The surface this binder covered was built from strands and loops: a set of arginines on one side, a nonpolar patch of valines and leucine, and a loop bearing a glutamate and a tyrosine. It belonged to the biotin carboxyl carrier protein of acetyl-CoA carboxylase from Myxococcia.

Target sequence: MTRMSARRVVLRALPRDGGASDLLATTVGVFAPAVTEGELVSAGQVVGTIDVLGVLRELTVPPGVAGRVTECAGGGRLRVPVEYGEALLVVSTTSMGDVAEETSSVSGDAQGALAFVAPMSGRFYSRPSPTEPPFVAPGDTVQTGQTVGLLEVMKTFNRLVYQGDGLPRQAKVERIVPAEGADVVRGDAILLLAPSP

Starting minibinder, 91 residues: SQLDYEIELLAEDIRHIIEIILIKIRELRRAGEGERRRIIRQIEWLIELARRHVKWKIKLLREHPGGPDREQDLRLIERFRRVEREFRRLQ

Folding the sequences together gives this model.
């Protein structure tokens, strides 16, 4: 029992069909989420706290779990009473395509996934035309300001430009998430990235 | 194991809640008429919180019967039951 700094506690994951995992409370207390629905999370990330009569613990994503938060206990409330074993978050790979496979593809690197996300809804294209190569491919390095795809919005093609607060100036492309011509919504992952060499 | 870890976390919480209950029982023993009902309600709420932790502790001990802390955990549960009895005698 340490009151000088918050103790970190690893949540228990319960896998579900379809590539989702529930992240379960490890005690009875008051949960304060630090993430919201739609946010991407990864192993080791702090996703909230649990408070038991003034004893605070930071809650972390267990090893082998990464994906998009699709549900959060409390529906947006800042403090949520929870029971032991109650699902605090649901983390899904279906909107991201394969969190477990992506973890395997990153191979021995338990780092959280970096992602370039769709800035708006539209239809994604990885290439300028059907006969041209993709703007970027897995293994490529992307830089701030680089075009990495197109979004078709109301029959107008808009350049997807690699940029955003919190993204490194350079990153290696691990995977292109949406299928060619797939619909995406704002916040969907477009590129999964590794830290720059 | 993860279950051993969670069993210990519940034990830490139960010990913490018991200490707060004991503080409140001492306050009740010293309380005048005007404060007595409020302190009783506070203790009742704390006991209910501890009961929820103990419920899950018992469930985990049943599911993990060979755990390294079983005897210590059973003594902790008995300590809580004694605190409940002490509170009942004060009412």
């Amino acid at each position: 029992m340490t009151r000088m700094s918050a103790r970190r506690v690893v949540l228990r994951a319960l896998p579900r069909d379809g590539g989702a995992s529930d992240l379960l409370a490890t005690t009875v207390g008051v949960f304060a989420p630090a993430v919201t629905e739609g946010e991407l999370v990864s192993a080791g990330q702090v996703v909230g706290t649990i408070d038991v009569l003034g004893v605070l613990r930071e809650l972390t994503v267990p090893p082998g779990v990464a994906g998009r938060v699709t549900e959060c206990a409390g529906g947006g409330r800042l403090r949520v009473p929870v029971e032991y074993g109650e699902a605090l978050l649901v983390v899904s790979t279906t909107s991201m395509g394969d969190v477990a496979e992506e973890t395997s593809s990153v191979s021995g690197d338990a780092q959280g996934a970096l992602a370039f996300v769709a800035p708006m809804s539209g239809r994604f294209y990885s290439r300028p035309s059907p006969t041209e190569p993709p703007f970027v491919a897995p293994g490529d390095t992307v830089q701030t300001g680089q075009t990495v795809g197109l979004l078709e919005v109301m029959k107008t093609f808009n350049r997807l430009v690699y940029q955003g607060d919190g993204l490194p100036r350079q990153a290696k492309v691990e995977r292109i998430v949406p299928a060619e011509g797939a619909d995406v919504v704002r916040g969907d992952a477009i590129l999964l990235l590794a830290p720059s060499p | 194991s993860q279950l051993d870890y969670e069993i210990e976390l519940l034990a830490e919480d139960i010990r913490h809640i018991i200490e707060i209950i004991l503080i409140k029982i001492r306050e009740l023993r010293r309380a005048g008429e005007g404060e007595r009902r409020r302190i009783i309600r506070q203790i009742e709420w704390l006991i209910e919180l501890a009961r929820r932790h103990v419920k899950w502790k018992i469930k985990l001990l049943r599911e993990h019967p060979g755990g390294p802390d079983r005897e210590q955990d059973l003594r902790l549960i008995e300590r809580f039951r004694r605190v409940e009895r002490e509170f009942r005698r004060l009412q």

The binder met this surface with its first two helices. Each variant was made from, and compared with, the best design so far, called the parent. All structures and effects on binding described here came from computation, not experiment.

The first variant carried p.Trp56Phe, and the predicted verdict was strongly destabilizing for binding. In helix 2 of the parent, Trp56 hydrogen-bonded to target Glu83 and rested against target Tyr84. Phenylalanine is smaller and lacks the indole NH, so it could not have kept that bond. This explanation remained an inference, because the variant could not be placed reliably on the target.

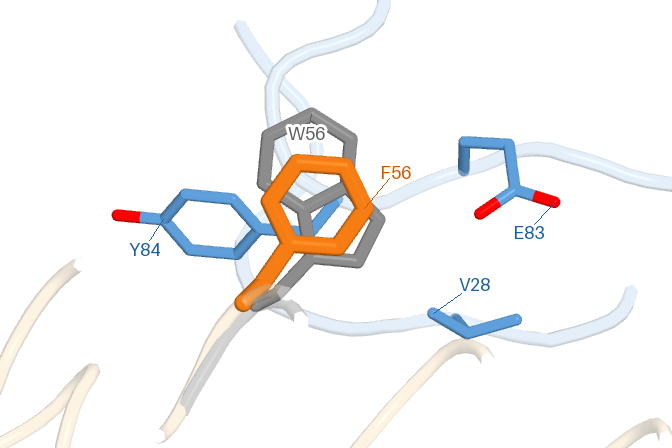
The change p.Trp56Phe, laid onto the parent's pose near target Val28, Glu83 and Tyr84, with the old side chain gray, the new one orange and target residues blue. Dashes in these pictures mark polar contacts in a single prediction; the text follows the consensus of the predictions, so the two can differ.

With p.Leu3Ile on the binder, predicted binding went up relative to the parent. Leu3, near the start of helix 1, had only grazed target Tyr84, whereas isoleucine lay against target Arg12, whose long side chain offers some nonpolar surface. Elsewhere, binder His53 gained a hydrogen bond to target Thr27, and binder Tyr5 lost one to the backbone of target Arg8. The new packing plausibly helped, and this variant became the parent.

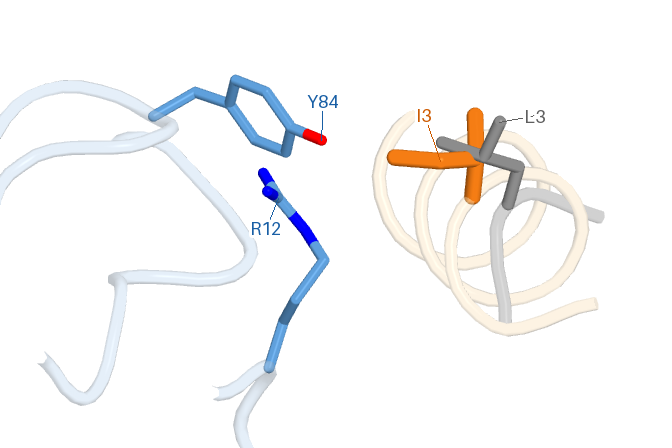
The change p.Leu3Ile, with target Arg12 and Tyr84.

For p.Leu60Phe, predicted affinity was severely compromised. Leu60 in helix 2 had nestled against target Tyr84, and its replacement left no trustworthy model of the complex. Both side chains are hydrophobic, so the likelier problem was fitting a larger, rigid ring into the space beside the tyrosine.

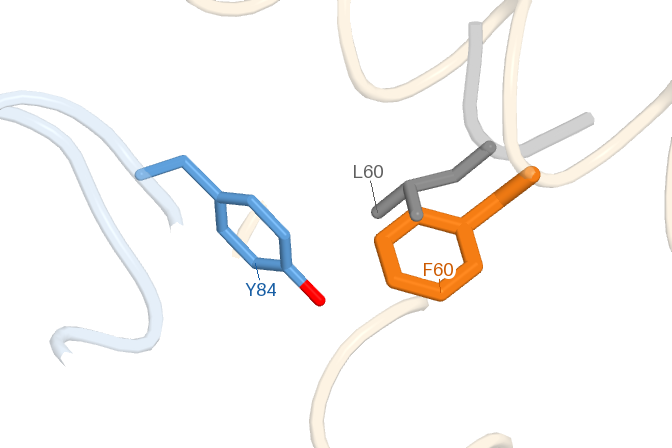
The change p.Leu60Phe, with target Tyr84.

When introduced together, p.Ile20Val + p.Leu46Ile improved modelled binding. These positions, in helices 1 and 2 respectively, both met target Leu53. The smaller Val20 kept that contact, Ile46 only brushed the leucine, and binder Gln2 lost its hydrogen bond to the backbone of target Val10. The contacts did not explain the gain, and neither change could be credited alone. Both were carried forward.

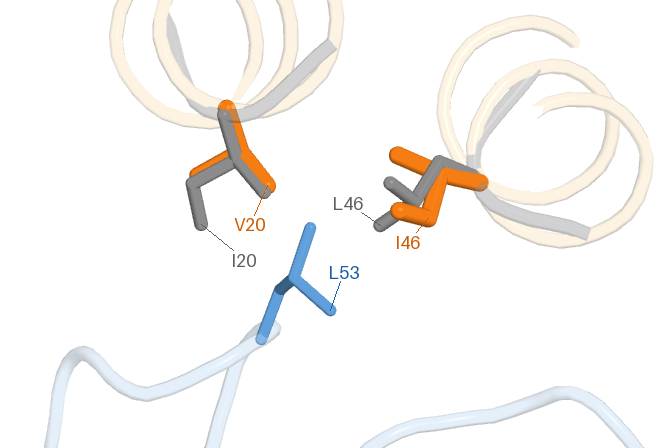
The changes p.Ile20Val + p.Leu46Ile around target Leu53, with the old binder laid onto the new pose.

Computed binding by the p.Asp13Glu + p.Arg41Asn variant trailed far behind that of the parent. Asp13, in the middle of helix 1, had combined a hydrogen bond to target Thr27, contact with target Val52 and a salt bridge to target Arg57. Glutamate kept all but the hydrogen bond. The binder also shifted, separating its Leu10 from target Thr27 and breaking the bond from its His16 to the backbone of target Leu53. Position 41 in helix 2 had no lasting contact either way, so the longer acid was the likelier cause, though it was not tested alone.

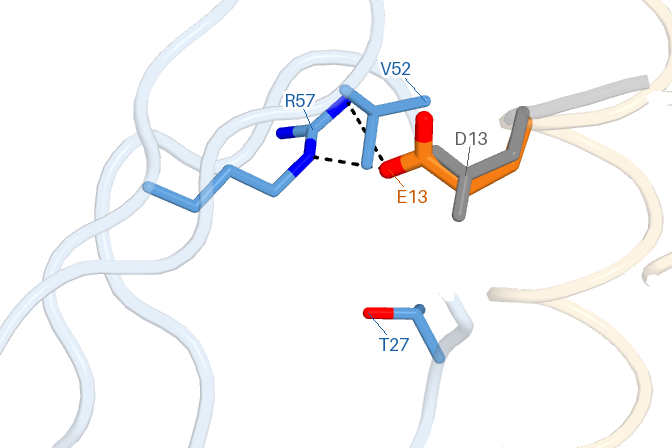
The change p.Asp13Glu, with target Thr27, Val52 and Arg57.

Next came p.Glu19Asp + p.His53Thr, and the predicted call was enhanced binding. Position 19 in helix 1 made no sustained contact with either side chain. In helix 2, His53 had hydrogen-bonded to target Thr27 and the backbone of target Val28, residues that threonine scarcely reached. However, the binder settled into a shifted pose in which its Leu49 met target Val28 and its Gln2 regained the bond to target Val10. A smaller residue at 53 may have allowed a better overall fit, although the changes were not separated. Both entered the parent.

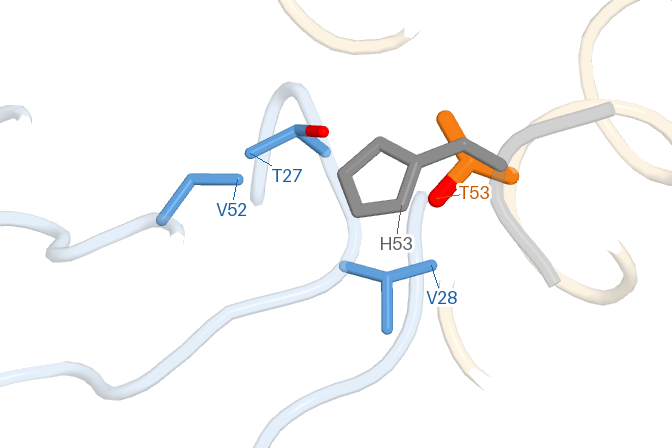
The change p.His53Thr, with target Thr27, Val28 and Val52.

For the variant carrying p.Ile43Met, the computed verdict was destabilizing for binding. Neither residue at this helix 2 position touched the target consistently. Even so, binder Gln2 lost its bond to target Val10, binder Ile3 left target Arg12, and binder Arg52 left target Val28, while binder His16 picked up target Ser121. The effect was presumably indirect, perhaps through altered packing among the binder's helices.

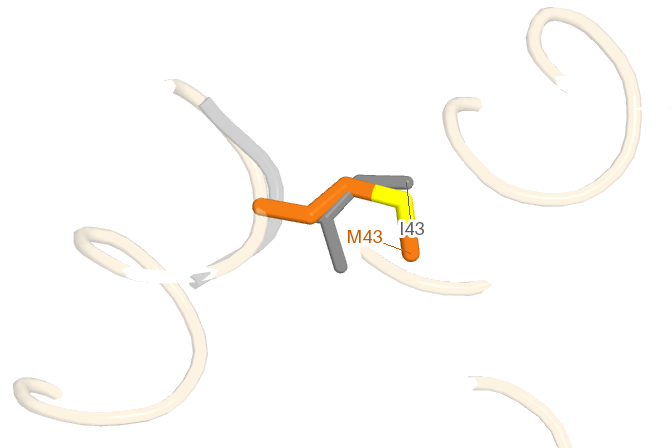
The change p.Ile43Met, with the old binder laid onto the new pose and no target residue near enough to draw.

With p.Gln2Tyr + p.Val20Ile on the binder, predicted binding fell sharply. Tyrosine still lay against target Arg12 but did not reproduce glutamine's hydrogen bond to the backbone of target Val10. The restored Ile20 touched target Leu53, as valine had. The missing bond may have mattered, but an earlier variant had improved while losing it, so tyrosine's bulk or the reversal at 20 could also have contributed.

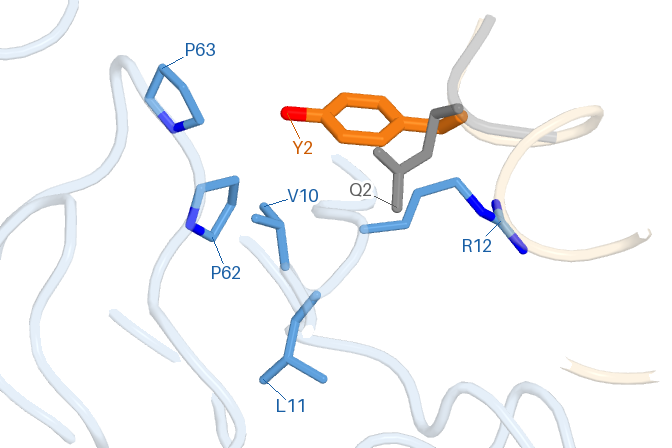
The change p.Gln2Tyr, with target Val10, Leu11, Arg12, Pro62 and Pro63.

Modelled affinity for p.Asp13Asn was greatly compromised. Asparagine, nearly the same shape as aspartate, kept the hydrogen bond to target Thr27 and the contact with target Val52, but the salt bridge to target Arg57 became an ordinary hydrogen bond. Binder Gln2 also lost its bond to target Val10, and binder Ile3 its contact with target Arg12. So large a penalty from so similar a side chain suggested that the negative charge itself mattered.

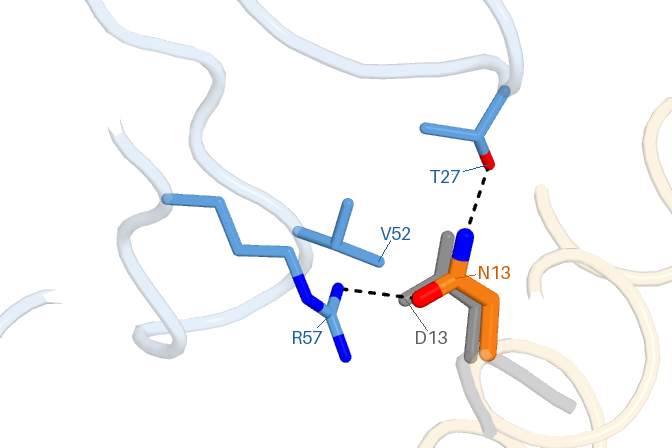
The change p.Asp13Asn, with target Thr27, Val52 and Arg57.

Introduced into the same parent, p.Asp13Asn + p.Glu78Ala was predicted to impair binding severely. Asn13 again replaced the salt bridge to target Arg57 with a hydrogen bond. The losses at binder Gln2 and Ile3 recurred, and binder Arg52 slipped off target Val28. Position 78 in helix 3 had no persistent target contact, and removing its charge brought no rescue.

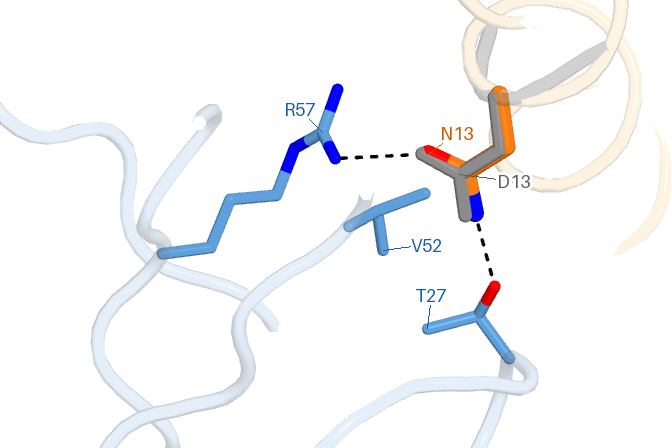
The change p.Asp13Asn in the paired variant, with target Thr27, Val52 and Arg57.

Expected binding by the p.Asp13Tyr variant fell far short of the parent's. The ring covered target Thr27 and Val52, but formed neither the hydrogen bond to that threonine nor the salt bridge to target Arg57. Binder Gln2 lost its backbone bond too. Packing apparently could not stand in for aspartate's polar interactions.

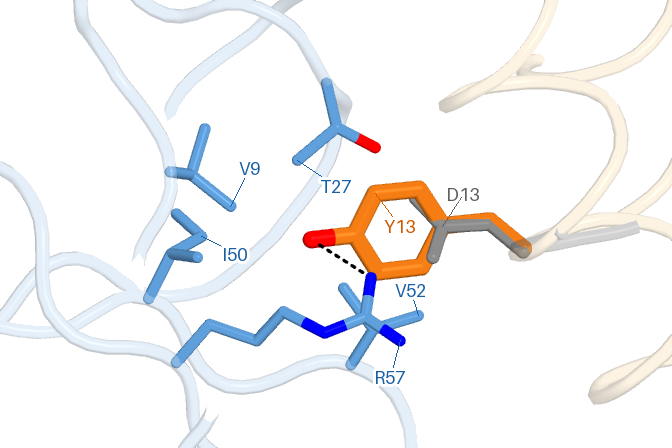
The change p.Asp13Tyr near target Thr27, Val52 and Arg57, with the old binder laid onto the new pose.

The next variant was p.Tyr5Trp + p.Arg52Ile, and the prediction was much reduced binding. Tyr5 in helix 1 had lain across target Val9 and Val10 and hydrogen-bonded to the latter's backbone, whereas tryptophan found no stable contact. In helix 2, Ile52 kept target Val28 and reached target Ser121, but gave up arginine's salt bridge to target Glu83. Binder Gln2 and Ile3 also came away from target Arg12. Each change removed a polar interaction, and either could have been responsible.

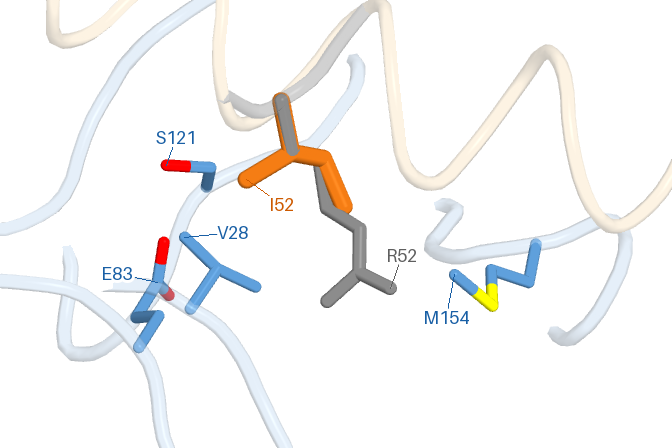
The change p.Arg52Ile near target Val28, Glu83, Ser121 and Met154, with the old binder laid onto the new pose.

The pair p.Glu6Gln + p.Leu60Gln was computed to be strongly destabilizing for binding. Glu6 in helix 1 had formed a salt bridge with target Arg12, touched target Thr26 and hydrogen-bonded to target Tyr84, the ring beside binder Leu60. No dependable pose emerged for the variant. Neutralizing the acid and making the leucine site polar were both plausible causes.

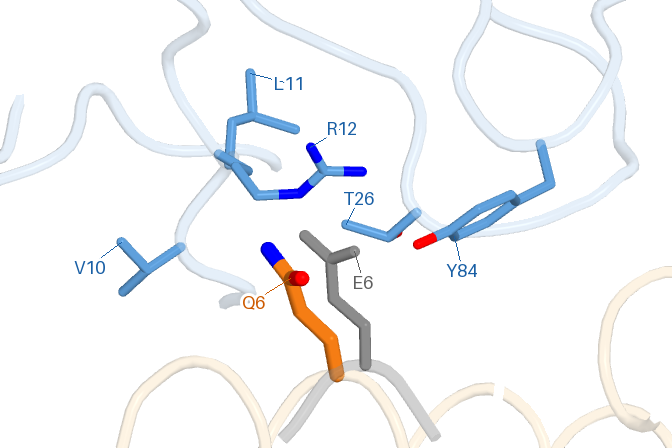
The change p.Glu6Gln, laid onto the parent's pose near target Arg12, Thr26 and Tyr84.

With p.Leu10Met + p.Glu12Lys in helix 1, modelled binding dropped far below the parent's. Met10 held on to target Tyr84 but lost target Thr27. Glu12 had formed salt bridges with target Arg7 and Arg57, whereas lysine only skimmed target Met4 and Arg57, and the pose moved. Placing a positive charge near these arginines was probably unfavorable, although methionine may have shared the blame.

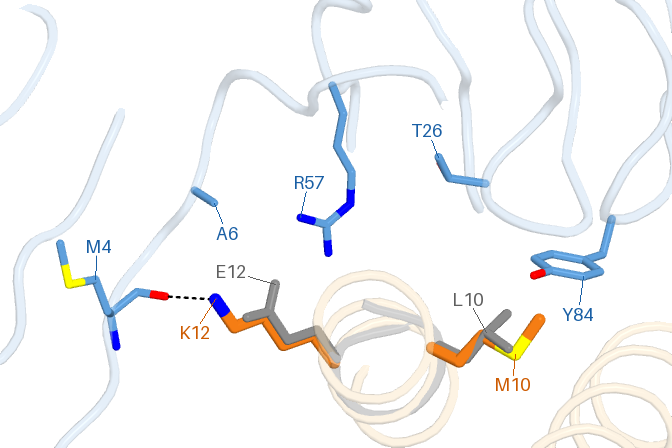
The changes p.Leu10Met + p.Glu12Lys near target Met4, Thr26, Arg57 and Tyr84, with the old binder laid onto the new pose.

Predicted affinity for p.Glu12Lys + p.Leu60Met was heavily compromised. Lys12 again forfeited the salt bridges, while Met60 preserved the contact with target Tyr84 and binder His16 gained one with target Val52. Sharing the charge reversal with the previous variant strengthened the case against lysine, without isolating it or clearing Met60.

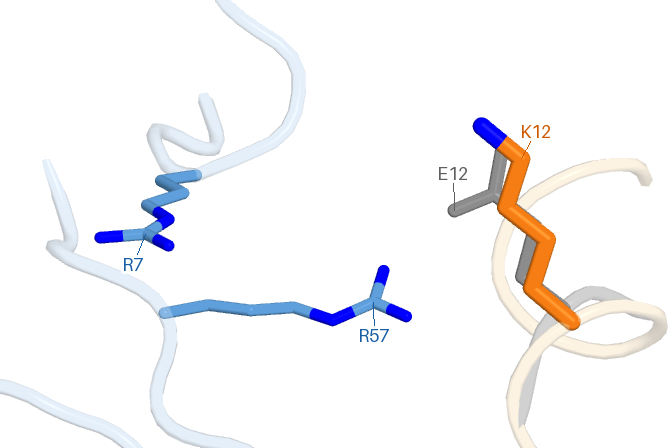
The change p.Glu12Lys, with target Arg7 and Arg57.

The best design overall carried p.Leu3Ile + p.Glu19Asp + p.Ile20Val + p.Leu46Ile + p.His53Thr. Its interface was modelled with confidence, and its predicted binding was far better than that of the starting design.

Final sequence: SQIDYEIELLAEDIRHIIDVILIKIRELRRAGEGERRRIIRQIEWIIELARRTVKWKIKLLREHPGGPDREQDLRLIERFRRVEREFRRLQ

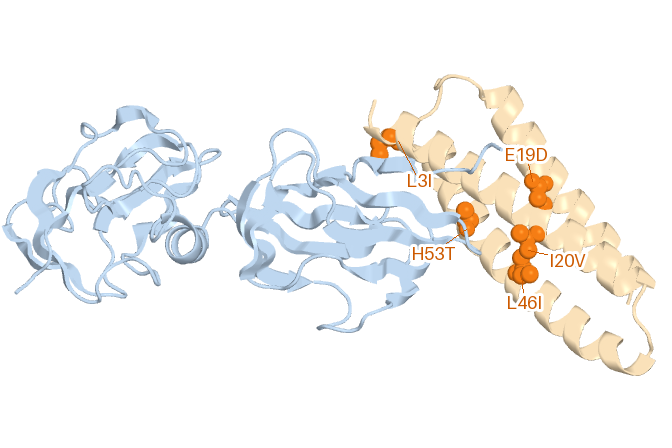
The whole final complex, with the target pale blue, the binder pale orange and side chains that differ from the start as orange spheres.

Taken together, the predictions favored a binder whose first helix offered acids to the target's arginines: Glu6 to target Arg12, Glu12 to target Arg7 and Arg57, and Asp13 to target Arg57. The evidence was clearest at position 13, where a short, charged side chain also bonded to target Thr27. At the start of that helix, the favored design had Gln2 and Tyr5 bonding to the backbone of target Val10, with Ile3 against target Arg12.

On helix 2, the predictions favored Trp56 and Leu60 against target Tyr84, with Trp56 and Arg52 supplying polar partners for target Glu83. Binder Ile17, Val20, Trp45, Ile46 and Leu49 formed a nonpolar cover over target Leu53, and smaller residues at binder positions 20 and 53 were accepted within paired changes. The models argued against neutralizing or reversing the interface acids, lengthening binder residue 13, putting bulkier aromatics at 2, 5 or 60, and removing the indole at 56, though several of these warnings rested on pairs. Even binder Ile43, outside the contact surface, was better kept than exchanged for methionine.